# A two-helix minibinder against MraZ

We start with a 70-residue minibinder that lays two helices against MraZ, a bacterial transcriptional regulator.

Target sequence: MTPVSTNGQIFYNSLYRHGVDDKRRVQIPAKWRPESGEIQFTLIIWPRGGQRDACLLALPPEQWAALVEKLKAMPLADPKAEALRRLVGTKSDQVALDKVGRICIPESMAKAAAIDREAVLVGLVDRFQIWNPERYDSVSTFDEQLTTEAFQLI

Starting binder: NNQHSSSSSDNEELRRIIKDILKEIEENKDLSKEQRLKQLEALLFLAEFFSDDPELIEEVKKAYQKAKSQ

Modelled complex:
Amino acid sequence: MTPVSTNGQIFYNSLYRHGVDDKRRVQIPAKWRPESGEIQFTLIIWPRGGQRDACLLALPPEQWAALVEKLKAMPLADPKAEALRRLVGTKSDQVALDKVGRICIPESMAKAAAIDREAVLVGLVDRFQIWNPERYDSVSTFDEQLTTEAFQLI
Amino acid sequence: NNQHSSSSSDNEELRRIIKDILKEIEENKDLSKEQRLKQLEALLFLAEFFSDDPELIEEVKKAYQKAKSQ
């Protein structure tokens, strides 16, 4: 039995701007791809206070599994807990890395995040985001003003 | 142009669900302190992960701190 190489842990550093083709495919940076070239990401639509702030959050499998465990920890014997799982499930979808290192963004998600001809891929160290460029430029200005305070939280 | 009921409807439903779960955790007299803290910690995680509503996040955080101090 051949042991599987266990430690392709990927850190999602840096920021990349890539075009999005007419089939909503976007390149994932080579440093964000496992050596096998095989991974599924879970994309989640999440508005941050309005339509202009919505992005796609991309979770690698271990982060999706962690979220699922938190959902399982809820006091989930009743219909409200089932409704929460339904809401999370319907706001997410899984996308596979293709053989040339791209993912295909589902049409409904591209529309919700206003992703058209270009996307900004933003590393969050253990996950990443996919943004409309104009929306991201607004967010990045605010983040720069908070940089000192953010590092004090570590 | 439906400005009053636009893209926020999913967020409103999520906020209501989180508030309802919070109320159930706080009112459940059968939970031990440890069980209550575990459920509130998970709820806080989900509120921070899915909600862009600082007031809701703070409400859940206050409930967690109250339960921890009891």

The binder's first helix runs along the target's K80, A83, L84 and L87, with salt bridges to target K91 and K80. Its second helix covers the target's L67, K70, L71 and M74, and sets two phenylalanines, F49 and F50, against a hydrophobic patch that includes target W46, L57, L59 and V88.

Every structure and effect here comes from a prediction model, and no binding was measured. All mutations are in the binder, and each mutant is compared with the baseline, the best design up to that point.

## The aromatic face of helix 2

We begin with S7A and F45W. S7 has no stable partner, while F45 rests against target L67 and K70. The pair is predicted to be advantageous and becomes the baseline. A7 makes no lasting contact, but W45 extends to target A66, and binder D20 gains a salt bridge to target K80. The larger ring plausibly covers more surface, though the two mutations are not separated.

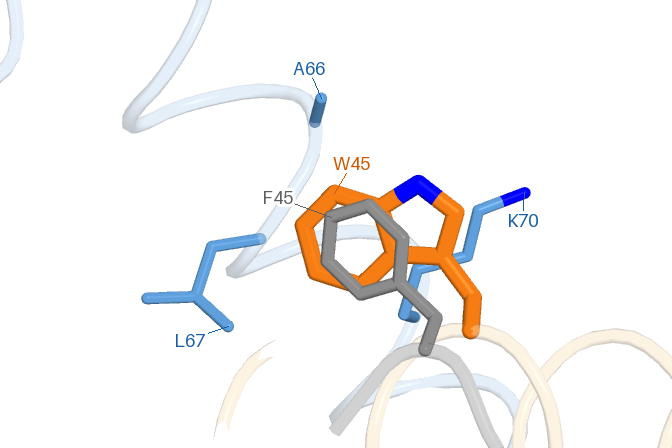
F45W beside target A66, L67 and K70, with the old side chain gray, the new one orange and target residues blue. Throughout, dashed lines are the polar contacts of just the one model drawn; the text counts only contacts that most of the models share.

Now take F49E, replacing a ring that lies against target W46 and L67. By the model, this mutant is far less likely to bind, and we drop it. It has no reliable pose, probably because a carboxylate is costly to bury among hydrophobic side chains.

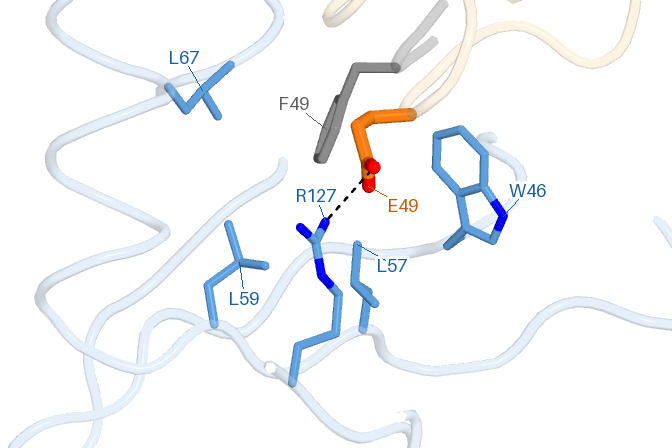
F49E with target W46, L57, L59, L67 and R127.

The next mutant combines I17Y, F49W and D52N. I17 touches target K80 and A83, F49 meets target W46 and L67, and D52 sits by target G49. The prediction is severe damage, so the baseline stays. The model cannot place this binder with confidence. The bigger rings may crowd the interface, but we cannot single out a mutation.

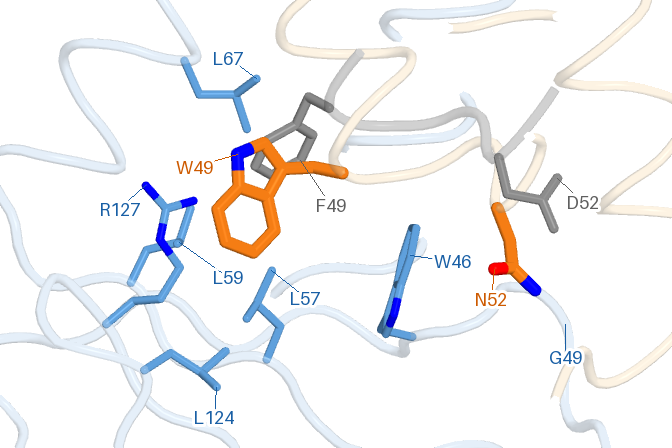
F49W and D52N with target W46, G49, L57, L59 and L67.

What about D20E with F49Y? D20 holds its salt bridge to target K80, and F49 is still against target W46 and L67. This combination is predicted to be damaging and is set aside. The binder shifts: Y49 contacts target L57 and L59 and hydrogen-bonds to target R127, while binder F50 loses target W46. E20 still touches K80, but the salt bridge passes to binder E24. A new hydrogen bond, it seems, need not pay for disturbed packing.

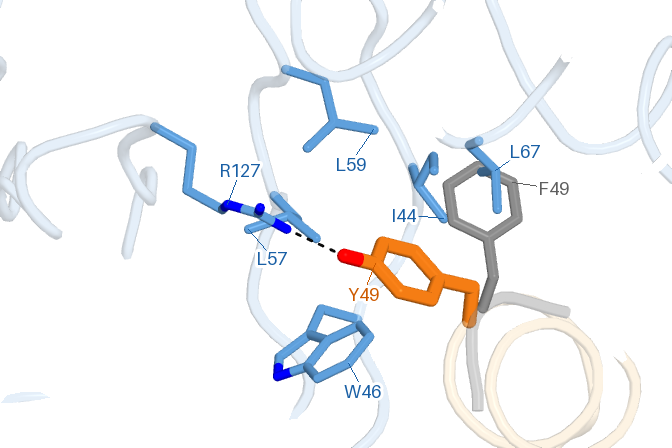
F49Y near target W46, L57, L59 and R127, with the old binder laid onto the new pose.

## The flanking lysines and the hydrophobic patch

D10V and A42R alter the residue that pairs with target K91 and the alanine next to target K70. The model makes binding much less likely, and neither is kept. No dependable pose emerges. Valine cannot form the salt bridge, and arginine brings positive charge toward a lysine, so either could be responsible.

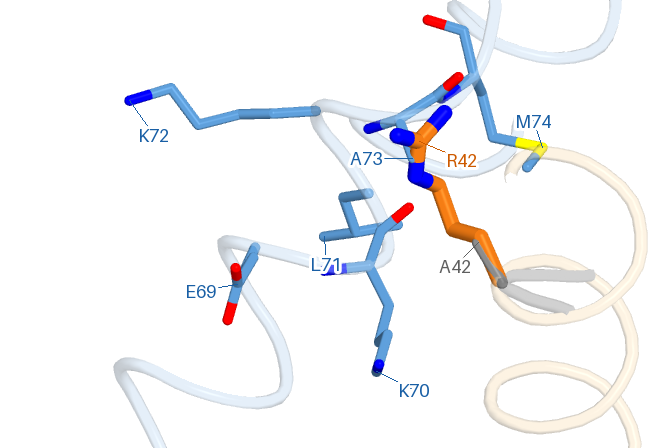
A42R near target K70, L71 and M74, with the mutant laid onto the earlier design's pose.

Consider D10Q, L14H and W45L. D10 pairs with target K91, L14 grazes target L84 and L87, and W45 covers target A66, L67 and K70. Together they are predicted to be highly damaging, and we discard them. The binder's placement becomes uncertain. Losing a charge, putting a polar ring beside leucines and shrinking the tryptophan could all contribute.

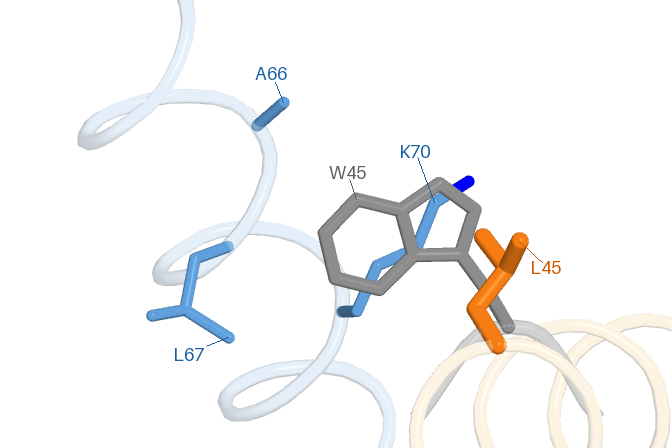
W45L by target A66, L67 and K70, with the mutant laid onto the earlier design's pose.

Then come N11Y, D20W and A42D. N11 skims the target loop from P47 to G50, D20 pairs with target K80, and A42 touches target K70. This mutant is less likely to bind, by the model, and the baseline holds. In a shifted pose, Y11 meets target P47 and G49, W20 meets target D78 and K80, and D42 forms a salt bridge with K70. However, D20's salt bridge is gone, binder L43 and L46 lose target M74 and L71 respectively, and binder K38 approaches the like-charged K70. Those costs may outweigh the gains.

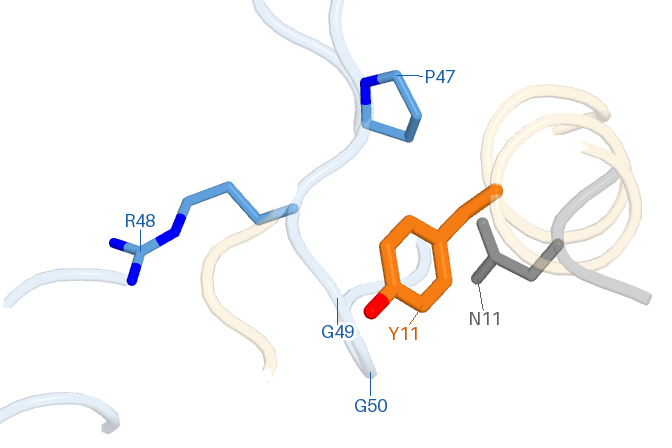
N11Y beside target P47, R48, G49 and G50.

Next we have N11S, F49L and F50I. N11 only brushes that loop, F49 and F50 both contact target W46 and L67, and F50 also reaches target V88. Predicted binding becomes far less likely, so we leave this mutant behind. The model finds no convincing arrangement. Leucine and isoleucine are hydrophobic but may not fill the space as the rings do, although the serine is not ruled out.

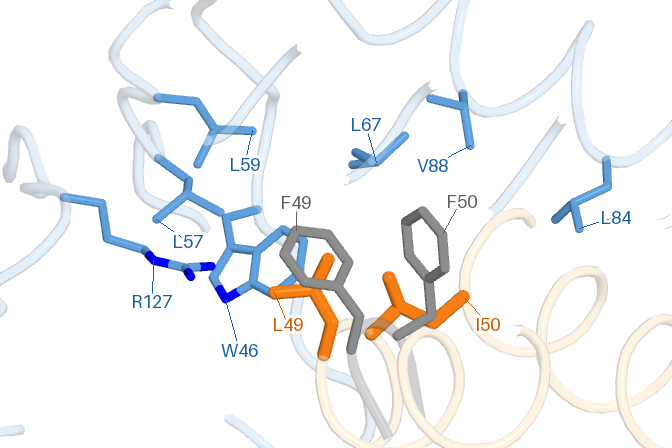
F49L and F50I with target W46, L57, L59, L67, L84 and V88.

## Where helix 1 meets the target

In S8E with I21L, the serine has no regular partner and the isoleucine touches target M74 and K80. The model finds the pair advantageous, and we carry both forward. E8 lightly contacts target Q51 and R52, L21 lies against target K80 and A81, and binder I17 gains target L84, though binder L46 loses M74. Leucine's shape may seat the helix better, or the glutamate may benefit from the nearby arginine.

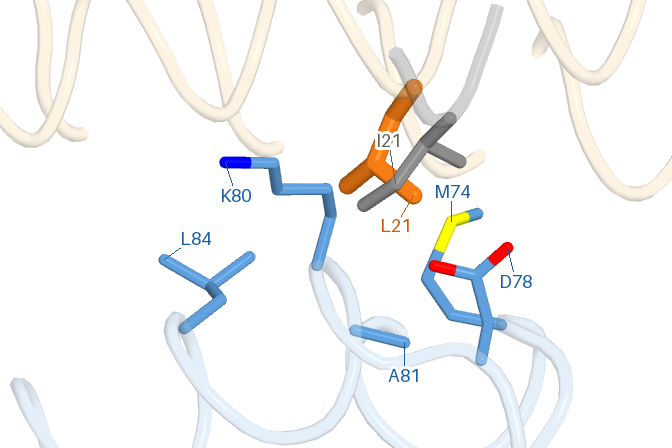
I21L among target M74, D78, K80, A81 and L84.

Now try D10L and F50M. D10 touches target L87 and pairs with target K91, while F50 contacts target W46, L67 and V88. The predicted damage is large, and the baseline is unchanged. L10 touches target P47, L87 and K91 but makes no salt bridge. M50 keeps W46 and V88, and trades L67 for target L84. Hydrophobic contact alone may not replace a charge pair and a rigid ring.

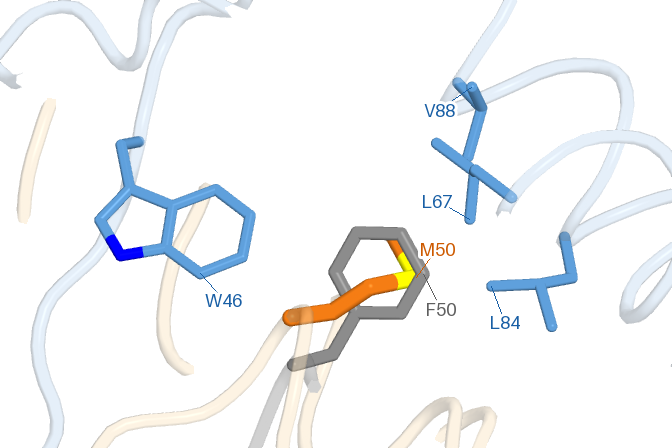
F50M with target W46, L67, L84 and V88.

Our next mutant carries L14I, N28D and S51T. L14 leans on target L87, and the other two, both in loops, have no consistent partner. By the model it is more likely to bind, so it becomes the baseline. I14 now meets target L84, and binder E13 takes up L87. D28 stays unengaged, T51 grazes target R48, and binder D52 loses a hydrogen bond to the backbone of target G49. Repacking around position 14 is a plausible cause, but it is not isolated.

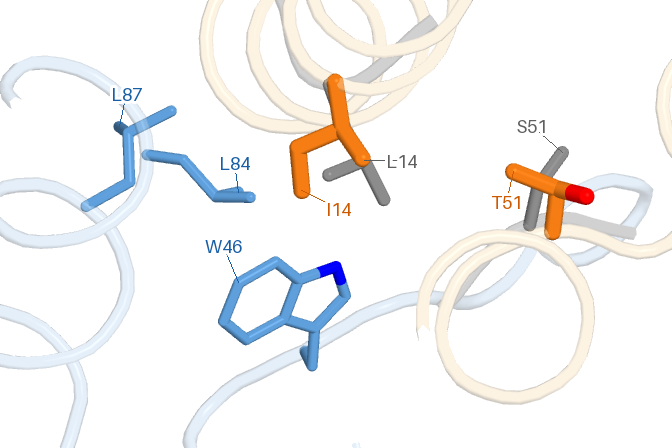
L14I and S51T, shown with target W46, L84 and L87.

I14V alone removes one carbon from the side chain touching target L84. That is predicted to be damaging, and isoleucine stays. V14 gives up L84 and only skims target L87, while binder E13 loses L87. Valine branches at the same carbon as isoleucine, so the likely problem is its shorter reach.

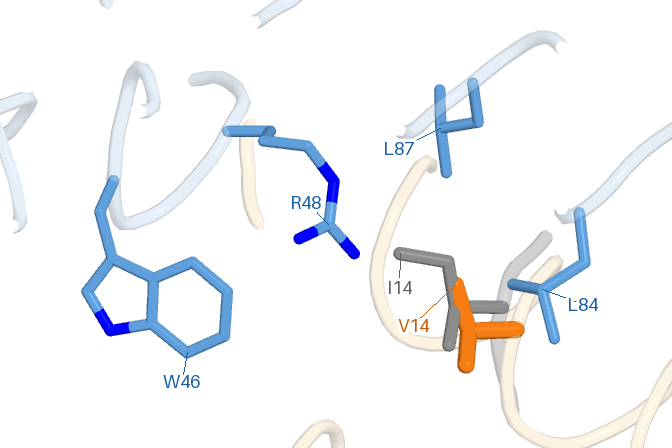
I14V with target W46, R48, L84 and L87.

## Position 45 and the target's A66 surface

A7S, D10E and W45F restore two starting residues and lengthen an acid. A7 by now touches target P47, D10 pairs with target K91, and W45 spans target A66, L67 and K70. The model rates this mutant less likely to bind, and it is not retained. S7 moves to target G49, E10 brushes target R48 without the K91 salt bridge, and F45 loses A66. Helix 1 contacts also rearrange, so the cost may be shared.

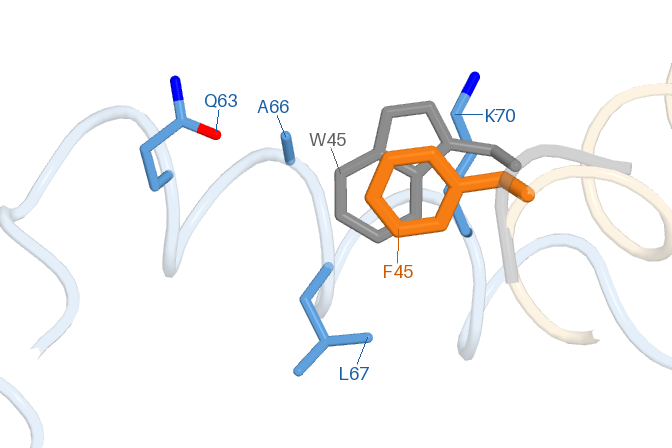
W45F with target Q63, A66, L67 and K70.

W45Q changes only the residue covering target A66, L67 and K70. It is predicted to be strongly damaging, so we keep tryptophan. No pose can be trusted. A smaller, polar side chain probably cannot replace the broad ring, which fits the mutants carrying leucine or phenylalanine here too.

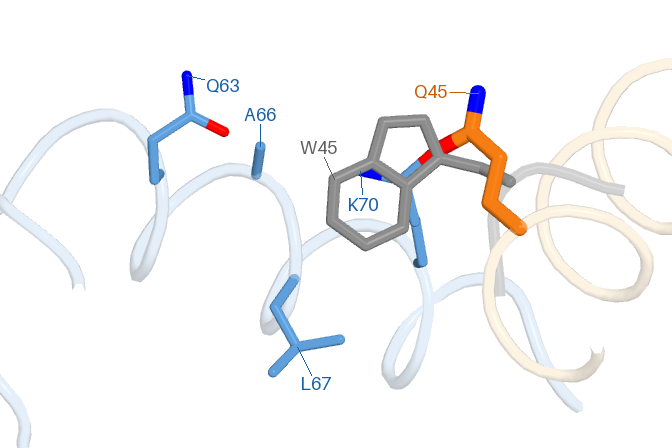
W45Q with target Q63, A66, L67 and K70.

## The two ends of helix 1

E24N replaces a glutamate lying near the target's negatively charged D78. The mutation is predicted to be advantageous and joins the baseline. N24 hydrogen-bonds to D78, and binder L21 gains contact with target M74. The likely explanation is that a neutral amide turns a repulsion into a favorable polar contact.

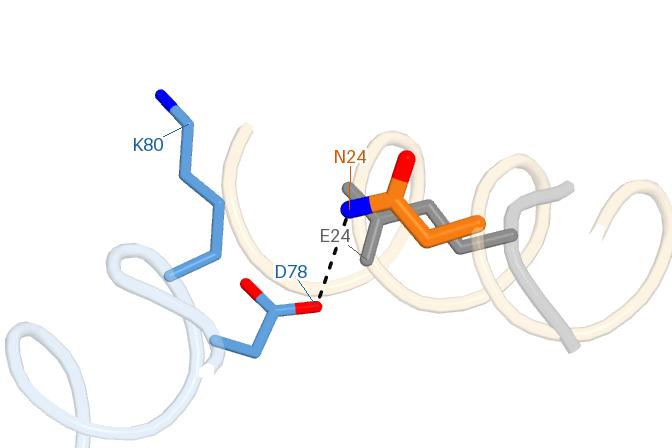
E24N beside target D78 and K80.

Q3N and S5T sit in the binder's N-terminal loop, where neither original residue holds on to the target. They are predicted to be tolerated, with essentially no change, and we do not adopt them. The new residues have no lasting contacts either, which probably explains the indifference.

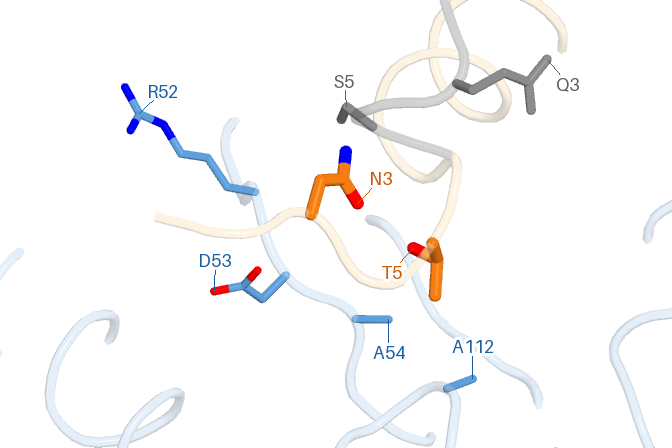
Q3N and S5T, shown with target R52, D53, A54 and A112, with the old binder laid onto the new pose.

L21M changes the leucine nestled among target M74, D78, K80 and A81. Binding becomes less likely, by the model, so leucine remains. M21 keeps those neighbors except D78. The contacts explain little here, though methionine's flexibility may be a cost.

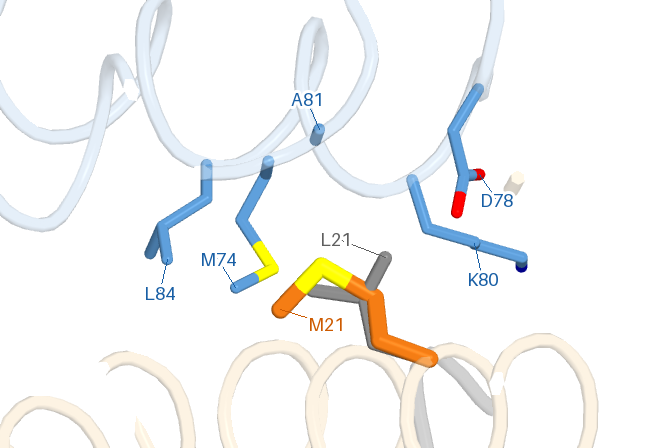
L21M among target M74, D78, K80, A81 and L84.

S5T also appears with N11L, and in this baseline neither S5 nor N11 has a steady partner. The pair is predicted to be neutral, and the baseline stands. T5 remains unengaged and L11 just grazes target P47, perhaps too lightly to matter.

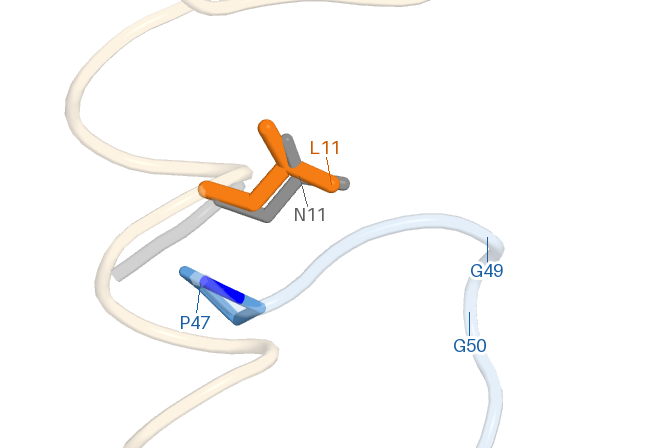
N11L near target P47, G49 and G50.

## What the MraZ surface asks for

The best design is the baseline reached with E24N, which also carries S7A, S8E, L14I, I21L, N28D, F45W and S51T. By the model, it is far more likely to bind than the start, and its interface is confidently predicted.

Final binder: NNQHSSAESDNEEIRRIIKDLLKNIEEDKDLSKEQRLKQLEALLWLAEFFTDDPELIEEVKKAYQKAKSQ

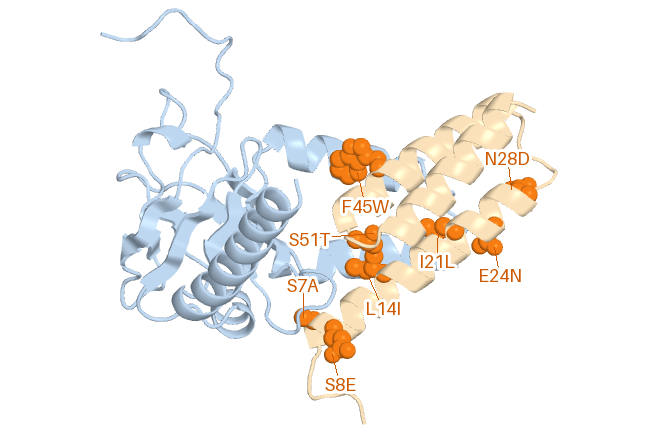
The final complex, with the target pale blue, the binder pale orange and side chains that differ from the start as orange spheres.

On helix 2, the predictions favor tryptophan at 45 over target A66, L67 and K70, and phenylalanines at 49 and 50 against the patch around target W46 and L67. Binder A42, L43 and L46 complete that face along target K70, L71 and M74. On helix 1, they favor isoleucine at 14 against target L84 and leucine at 21 by target M74 and A81, with binder I17 between them.

Around this hydrophobic center, they favor aspartates at 10 and 20 for target K91 and K80, and a neutral asparagine at 24 for target D78. The evidence for positions 10, 20 and 50 comes only from combined mutations.

The model's clearest warnings are against an acid at 49 and a polar glutamine at 45. It also disfavors shortening 14, methionine at 21, and a negative charge facing the target's D78.